Mutating an antibody Fv against a bacterial monooxygenase

The target was an antibiotic biosynthesis monooxygenase from Alphaproteobacteria, possibly just one domain of it: MFAITAIIKTKKGHEDRMKKALLNVAQYVSLKEPETVSFYISQDISNPCMFTTYEGFPSEAAMERHSSSAAVEIFFGIAQPILDEEVVLFTSREISANLKQNKIKIFALY

The starting binder was an antibody Fv: VH: QVQLKESGPGLVAPSQSLSITCTVSGFSLSDYILHWVRQPPGKGLEWLGVIFSEGETYYNSALMSRLSINRDNSKSQVFLKLNSLQTDDTAIYYCARRPSVFRSGFDYWGQGTLVTVSA VL: DIQMTQSPASLSASVGETVTITCRASENIFRLLAWYQHKQGKSPQLLVYNADKLAEGVPSRFSGSGSGTQFSLKINSLQPEDFGSYYCQHFLDGINTFGGGTKLEIK

Backbone model:
Amino acid sequence: MFAITAIIKTKKGHEDRMKKALLNVAQYVSLKEPETVSFYISQDISNPCMFTTYEGFPSEAAMERHSSSAAVEIFFGIAQPILDEEVVLFTSREISANLKQNKIKIFALY
Amino acid sequence: QVQLKESGPGLVAPSQSLSITCTVSGFSLSDYILHWVRQPPGKGLEWLGVIFSEGETYYNSALMSRLSINRDNSKSQVFLKLNSLQTDDTAIYYCARRPSVFRSGFDYWGQGTLVTVSA
Amino acid sequence: DIQMTQSPASLSASVGETVTITCRASENIFRLLAWYQHKQGKSPQLLVYNADKLAEGVPSRFSGSGSGTQFSLKINSLQPEDFGSYYCQHFLDGINTFGGGTKLEIK
Repeated sequence: MFAITAIIKTKKGHEDRMKKALLNVAQYVSLKEPETVSFYISQDISNPCMFTTYEGFPSEAAMERHSSSAAVEIFFGIAQPILDEEVVLFTSREISANLKQNKIKIFALY
Repeated sequence: QVQLKESGPGLVAPSQSLSITCTVSGFSLSDYILHWVRQPPGKGLEWLGVIFSEGETYYNSALMSRLSINRDNSKSQVFLKLNSLQTDDTAIYYCARRPSVFRSGFDYWGQGTLVTVSA
Repeated sequence: DIQMTQSPASLSASVGETVTITCRASENIFRLLAWYQHKQGKSPQLLVYNADKLAEGVPSRFSGSGSGTQFSLKINSLQPEDFGSYYCQHFLDGINTFGGGTKLEIK
């Protein structure tokens, strides 16, 4: 298992534009990347300008295909002018994952 | 070992179509970004277009009405087609690889193939 | 389209000198810029990516700098093998444009 972690800080007032751009990538992944294991996007509770992603892949090849897609290229084109600082990216081998069963059945079905 | 090699017709008459094949080895086409570039004699490099990992294409706006890029991942081949050739389409044509959207620049290039458009 | 203006168009220098080539973008391209060396009869070779990151195998006498609309390639202590043409290239929204090039001649 491989992962991409991104830490994204937007300029004040651009939070909704960044959220929409990230959700567009999530929709692309849902529709076009059946191999992608997970695609989590979080917005910080204290600072709405801060976003994190955690993106799971079964192989390096799957991660490379995602990182070479037009969808990600377009995302960075939208994100660049509204970034407050350079995106921090980590590409990682997943060492451990503990997933607890959620009471919300919708999560289990999606 | 990453390699790219262009194969083209050499000499083509005006108004006809140009087809160039880029054959790659050492990596999977479905995992990387492939670009086409040309250099007319005595001029600089001109970007032609790109095909991304999921197959989306973008083209130089000056050429997009005449230009198409396609690929066959099973044959490790990318194809450039340029219609309605004129003599100013004479150039060395290159294919090149971009490793990901996170890195600007093309880390590997083919040798280039000269195409001459002449009556 | 974004235009890339490269200067100087040609440059003469001696072995051991330091030279700087500049590139200006007509719009903000952030750090989405690369530098190439292109010798006659050979394929272009990547020198710098993301404006200031040295490509694998490129000698440390090459360095890139800049962001936004103004960028530079610096070559310290020129070597005989450094003659040739140099190009900048932008990468924004799936579209690319090369600069007009700089011909470097070694005295």

The site was mostly helical, running from A61 to P81 with a short break at S69, and bordered by helical Y28 and the strand residue L89. Binder residues are marked VH or VL and numbered sequentially along each chain; unmarked residues belong to the target. All structures were predicted, and every outcome came from comparing modelled interfaces, with nothing measured. Each trial was built on the template, meaning the best design up to that point.

Trial 1. The mutation was VH R98->S, in CDR-H3, where the arginine formed a salt bridge with E73. The predicted verdict was strongly destabilizing for binding, and the template stood. The variant could not be placed reliably on the target. Serine is short and uncharged, so the likely cause was leaving E73 without its positive partner.

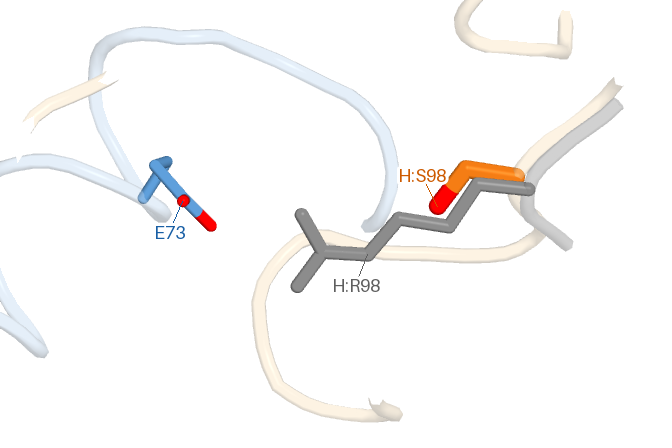
VH R98->S beside target E73, with the old side chain gray, the new one orange and the target blue. In every panel, a dashed line is a polar contact in that particular model; the description keeps to bonds found in a majority of the models.

Trial 2. VH D31->Y replaced a CDR-H1 aspartate that lay against A61 and R65, formed a salt bridge with R65 and sat near the like charge of E64. In the model, this left the binder worse at binding, and it was dropped. Tyrosine kept the packing and a backbone hydrogen bond to S68. It removed the like charge, but offered R65 no polar bond, which probably cost more.

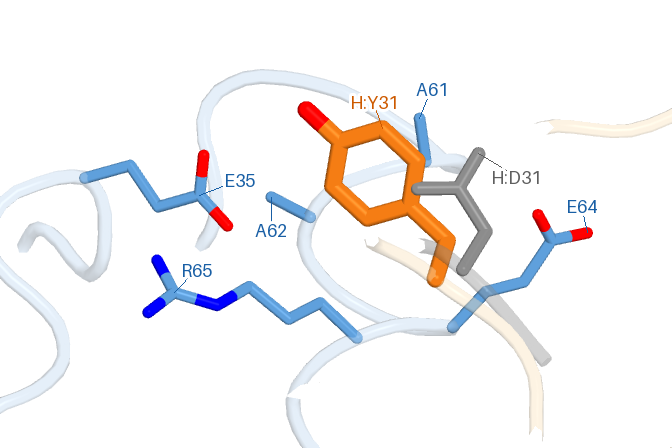
VH D31->Y with target A61, E64 and R65.

Trial 3. Three mutations came together: VH S30->N, VH F102->L and VL L92->V. The serine only grazed R65 and the leucine E73, while the CDR-H3 phenylalanine rested on S67, V72, F76 and L89. Introducing them sharply lowered predicted affinity, so none was kept. No credible complex emerged. Losing the ring from that largely hydrophobic patch was a plausible cause, though it was not tested alone.

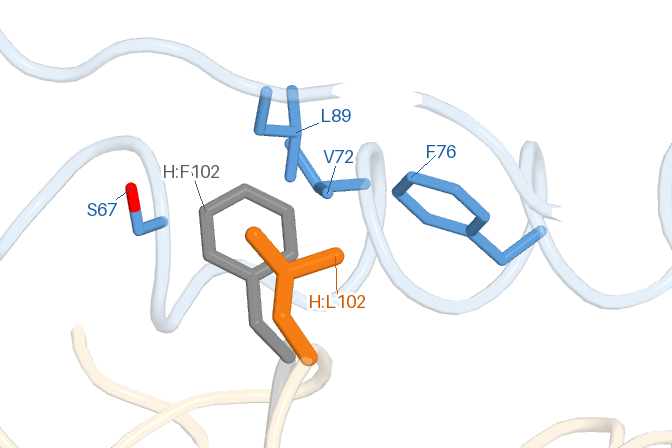
VH F102->L with target S67, V72, F76 and L89.

Trial 4. VH F102->W changed only the ring that sat on S67, V72, F76 and L89. The variant showed essentially unchanged predicted binding, and the template remained. Tryptophan gave up S67 but reached F75, and VL L32 came to rest on F76. The patch apparently had room for a larger aromatic without rewarding it.

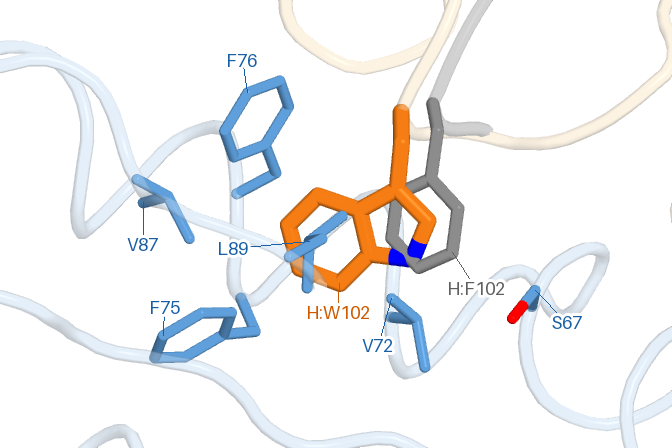
VH F102->W with target S67, V72, F75, F76 and L89.

Trial 5. VH V101->P, VH F102->N and VL F30->W were combined. The valine made a backbone hydrogen bond with S67 and touched S68, V72 and E73; VH F102 covered the hydrophobic patch, and VL F30, in CDR-L1, lay on Q80 and P81. The computed verdict was severely destabilizing, and the set was discarded. The model found no dependable arrangement. Proline cannot donate a backbone hydrogen bond, and asparagine suits a greasy surface poorly, so either could have contributed.

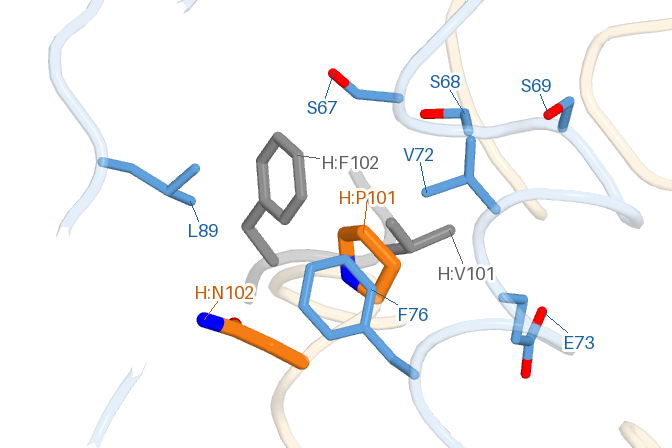
VH V101->P and VH F102->N with target S67, S68, V72, E73, F76 and L89.

Trial 6. VH R98->Y came with VL L92->F and VL D93->S in CDR-L3. The arginine paired with E73, which both VL residues merely brushed, VL D93 also skimming G77. In the model, the binder became much worse at binding, and the template was retained. Its position on the target was uncertain. The lost salt bridge would fit trial 1, although the VL mutations could not be cleared.

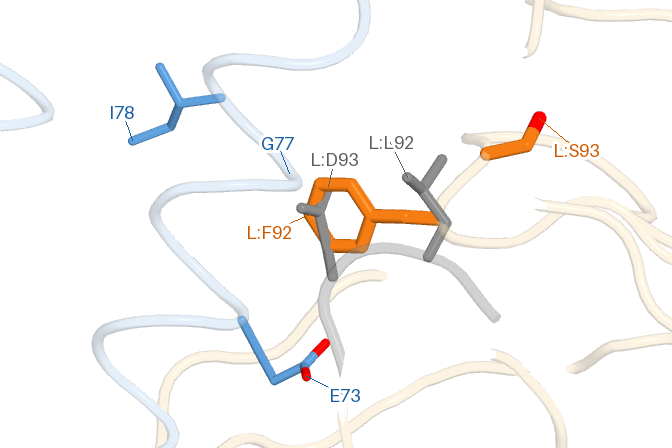
VL L92->F and VL D93->S with target E73, G77 and I78.

Trial 7. The mutations were VH D31->N, VH I33->P and VH S100->F. The aspartate paired with R65, the isoleucine leaned on S68, and the serine on S67. Introducing all three greatly reduced predicted affinity, and they were set aside. There was no trustworthy structure to inspect. Proline might have distorted CDR-H1, or phenylalanine crowded S67, but the effects could not be separated.

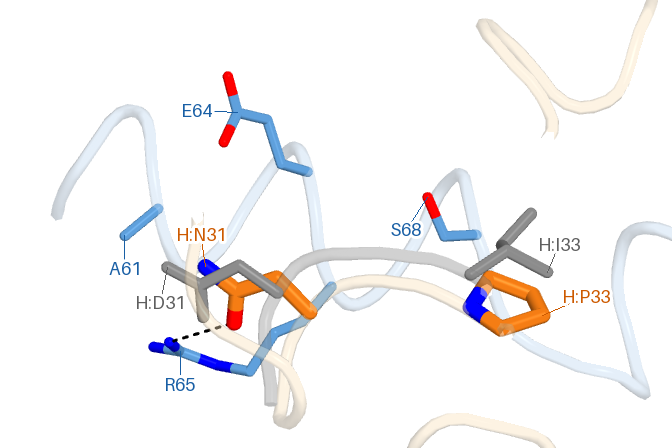
VH D31->N and VH I33->P with target A61, E64, R65 and S68.

Trial 8. VH P99->R altered a CDR-H3 residue whose backbone hydrogen-bonded to S68. The variant showed about the same predicted binding and was not adopted. Arginine preserved that bond and added no contact. The position seemed to work through its main chain, which would explain its tolerance of such a different side chain.

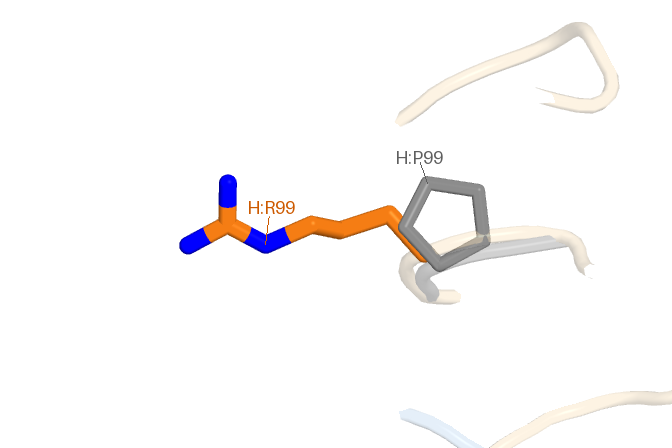
VH P99->R, with no target residue near enough to be drawn.

Trial 9. VH F52->A, VH R98->K and VH F102->Y went in together. VH F52, in CDR-H2, covered S69, A70 and E73; the arginine paired with E73, and VH F102 sat on the patch around F76. The predicted verdict was heavily destabilizing, leaving the template in place. No convincing complex was obtained. Alanine stripped away a broad packing surface, and lysine kept the charge with less reach, but neither was isolated.

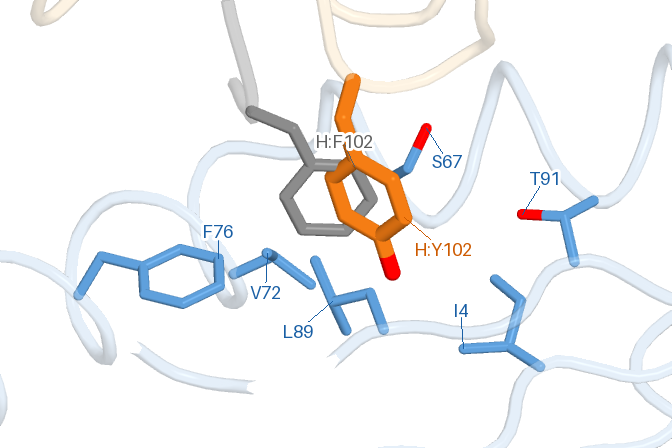
VH F102->Y with target I4, S67, V72, F76 and L89.

Trial 10. VH D31->N and VH F102->Y were combined with VH E54->D. VH D31 lay between R65 and E64, and VH F102 on the hydrophobic patch. The CDR-H2 glutamate touched Y28, S69 and A70 and hydrogen-bonded to the backbone of A70 and A71. In the model, the binder became better at binding, and all three mutations entered the template. VH N31 hydrogen-bonded to both E64 and R65, VH D54 kept the backbone bonds but left Y28, and VH Y102 held S67, F76 and L89 but not V72. Trading repulsion from E64 for a hydrogen bond may have helped, though the credit belonged to the set.

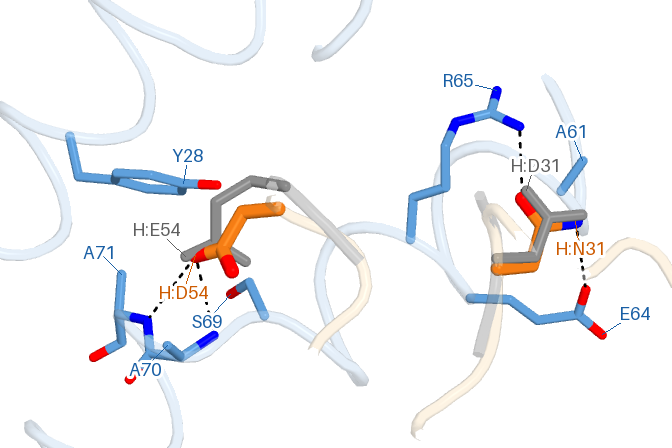
VH E54->D and VH D31->N with target Y28, E64, R65, A70 and A71.

Trial 11. VH F52->V, on the new template, replaced the ring spanning S69, A70 and E73. Introducing it lowered predicted affinity drastically, and the phenylalanine stayed. The model could no longer settle on a complex. Valine is hydrophobic too, so the size and flat face of the ring probably mattered, consistent with the alanine in trial 9.

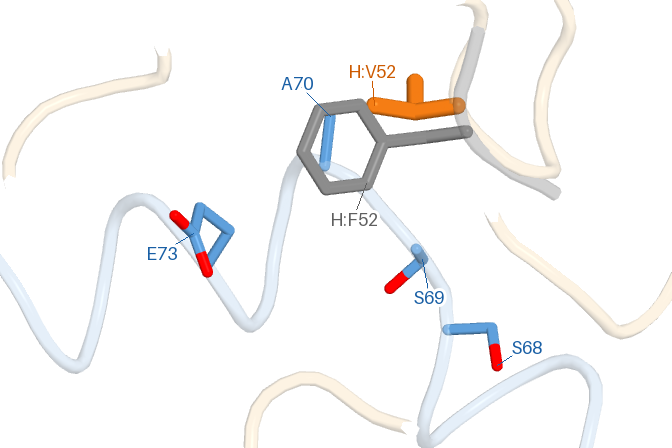
VH F52->V with target S68, S69, A70 and E73.

Trial 12. VH D54->N neutralized the aspartate that packed against S69 and A70 and bonded to the backbone of A70 and A71. The variant showed poorer predicted binding and was rejected. Asparagine gained a hydrogen bond to Y28, and VH Y102 regained V72, but the A71 bond and the packing on A70 disappeared. A70 and A71 begin a helix, where exposed backbone NH groups favor a negative charge, so either acid probably suited this spot better than an amide.

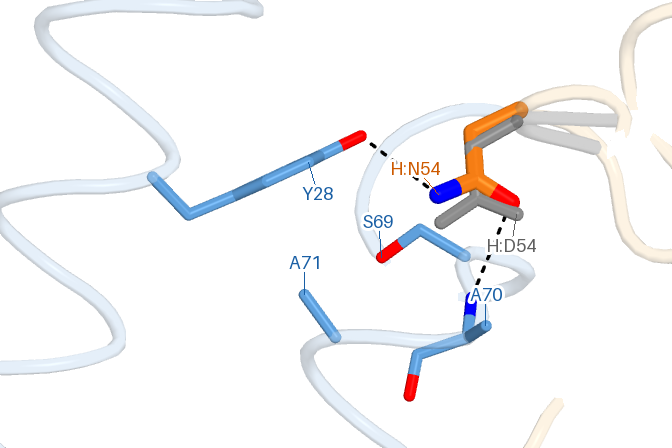
VH D54->N with target Y28, S69, A70 and A71.

Trial 13. The mutations were VH Y32->K, VH S53->H and VH S100->Q. The tyrosine made only glancing contact with E64 and S68, VH S53 hydrogen-bonded to the backbone of R65, S68 and S69, and VH S100 touched S67. The computed verdict was strongly destabilizing, and the template held. No reliable placement resulted. Histidine may have been too bulky for the snug position of VH S53, although the other mutations remained possible causes.

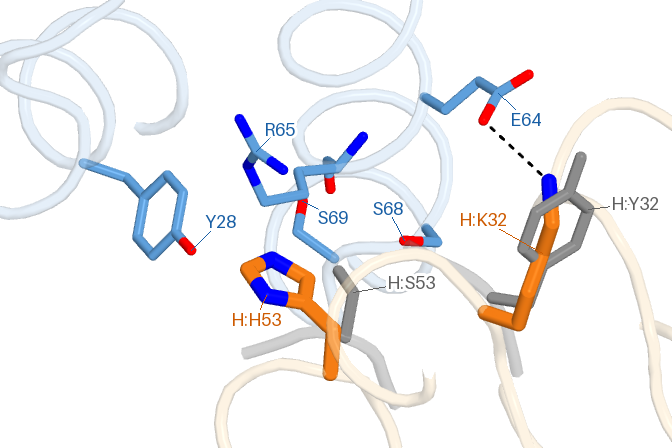
VH S53->H and VH Y32->K with target E64, R65, S68 and S69.

Trial 14. VH Y32->R was joined by VL F30->L and VL L92->F. The tyrosine was at the fringe of E64 and S68, VL F30 lay on Q80 and P81, and VL L92 hardly reached E73. In the model, the binder was no better or worse at binding, so nothing was carried forward. VH R32 formed a salt bridge with E64, VL L30 lost P81, and VL F92 settled on G77, Q80 and P81. Elsewhere, VL R31 paired with E86 and VH Y102 touched I4. These contacts did not explain the lack of gain.

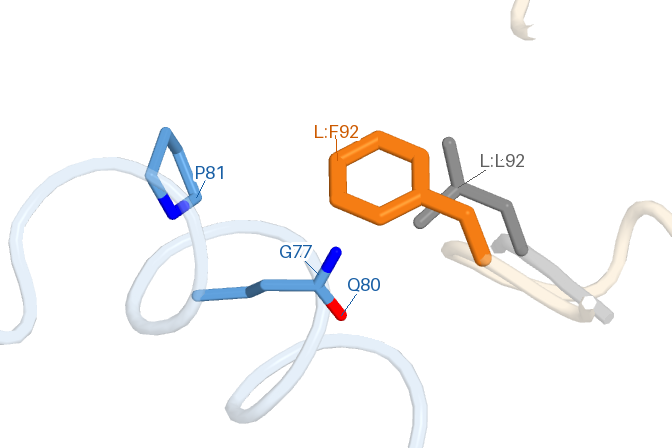
VL L92->F with target G77, Q80 and P81.

Trial 15. VH Y32->K was made alone, replacing the CDR-H1 tyrosine that skimmed E64 and S68. Introducing it raised predicted affinity, and it joined the template. Lysine formed a salt bridge with E64, while VH N31 stopped packing on R65 but kept its hydrogen bond there. The new charge pair was the likely benefit, though arginine had made one in trial 14 without a net gain, perhaps offset by its companions. The result also suggested that the trouble in trial 13 lay with the serine replacements.

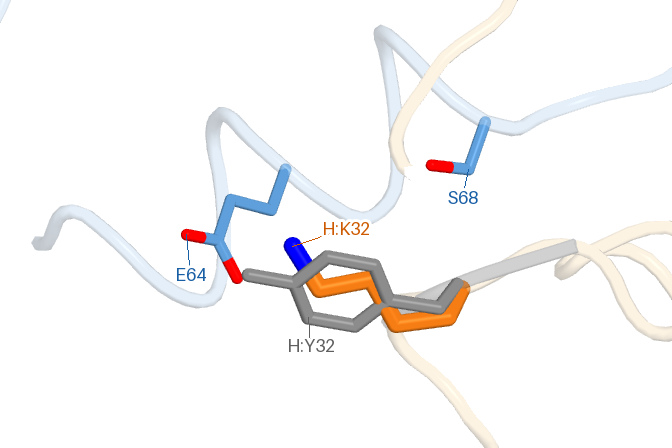
VH Y32->K with target E64 and S68.

The best design carried VH D31->N, VH Y32->K, VH E54->D and VH F102->Y, and was confidently modelled and predicted to bind far better than the start: VH: QVQLKESGPGLVAPSQSLSITCTVSGFSLSNKILHWVRQPPGKGLEWLGVIFSDGETYYNSALMSRLSINRDNSKSQVFLKLNSLQTDDTAIYYCARRPSVYRSGFDYWGQGTLVTVSA VL: DIQMTQSPASLSASVGETVTITCRASENIFRLLAWYQHKQGKSPQLLVYNADKLAEGVPSRFSGSGSGTQFSLKINSLQPEDFGSYYCQHFLDGINTFGGGTKLEIK

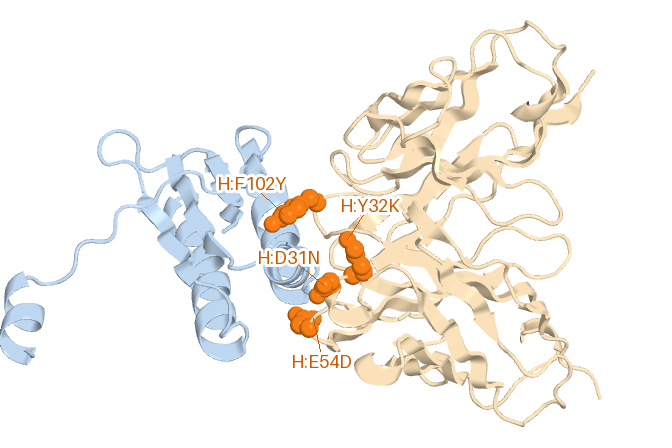
The final complex, with the target pale blue, the binder pale orange and the mutated side chains as orange spheres.

The predictions favored positive partners for the target's acids: arginine at VH 98 for E73 and lysine at VH 32 for E64. They favored phenylalanine at VH 52 over S69, A70 and E73, and an acid at VH 54 against the backbone of A70 and A71. VH 31 appeared to need a polar partner for R65, with asparagine in the best design. VH 102 accommodated phenylalanine, tryptophan or tyrosine against F76 and L89.

The modelled interface also relied on hydrogen bonds from VH S53 and the backbone of VH V101 around S67 and S68, though neither residue was mutated alone. The clearest things to avoid were removing the charge at VH 98 or VH 54, shrinking VH 52, and putting tyrosine at VH 31. On weaker evidence, from combined mutations, the predictions also disfavored bulk at VH 53 or VH 100, proline at VH 33 or VH 101, and a nonaromatic side chain at VH 102.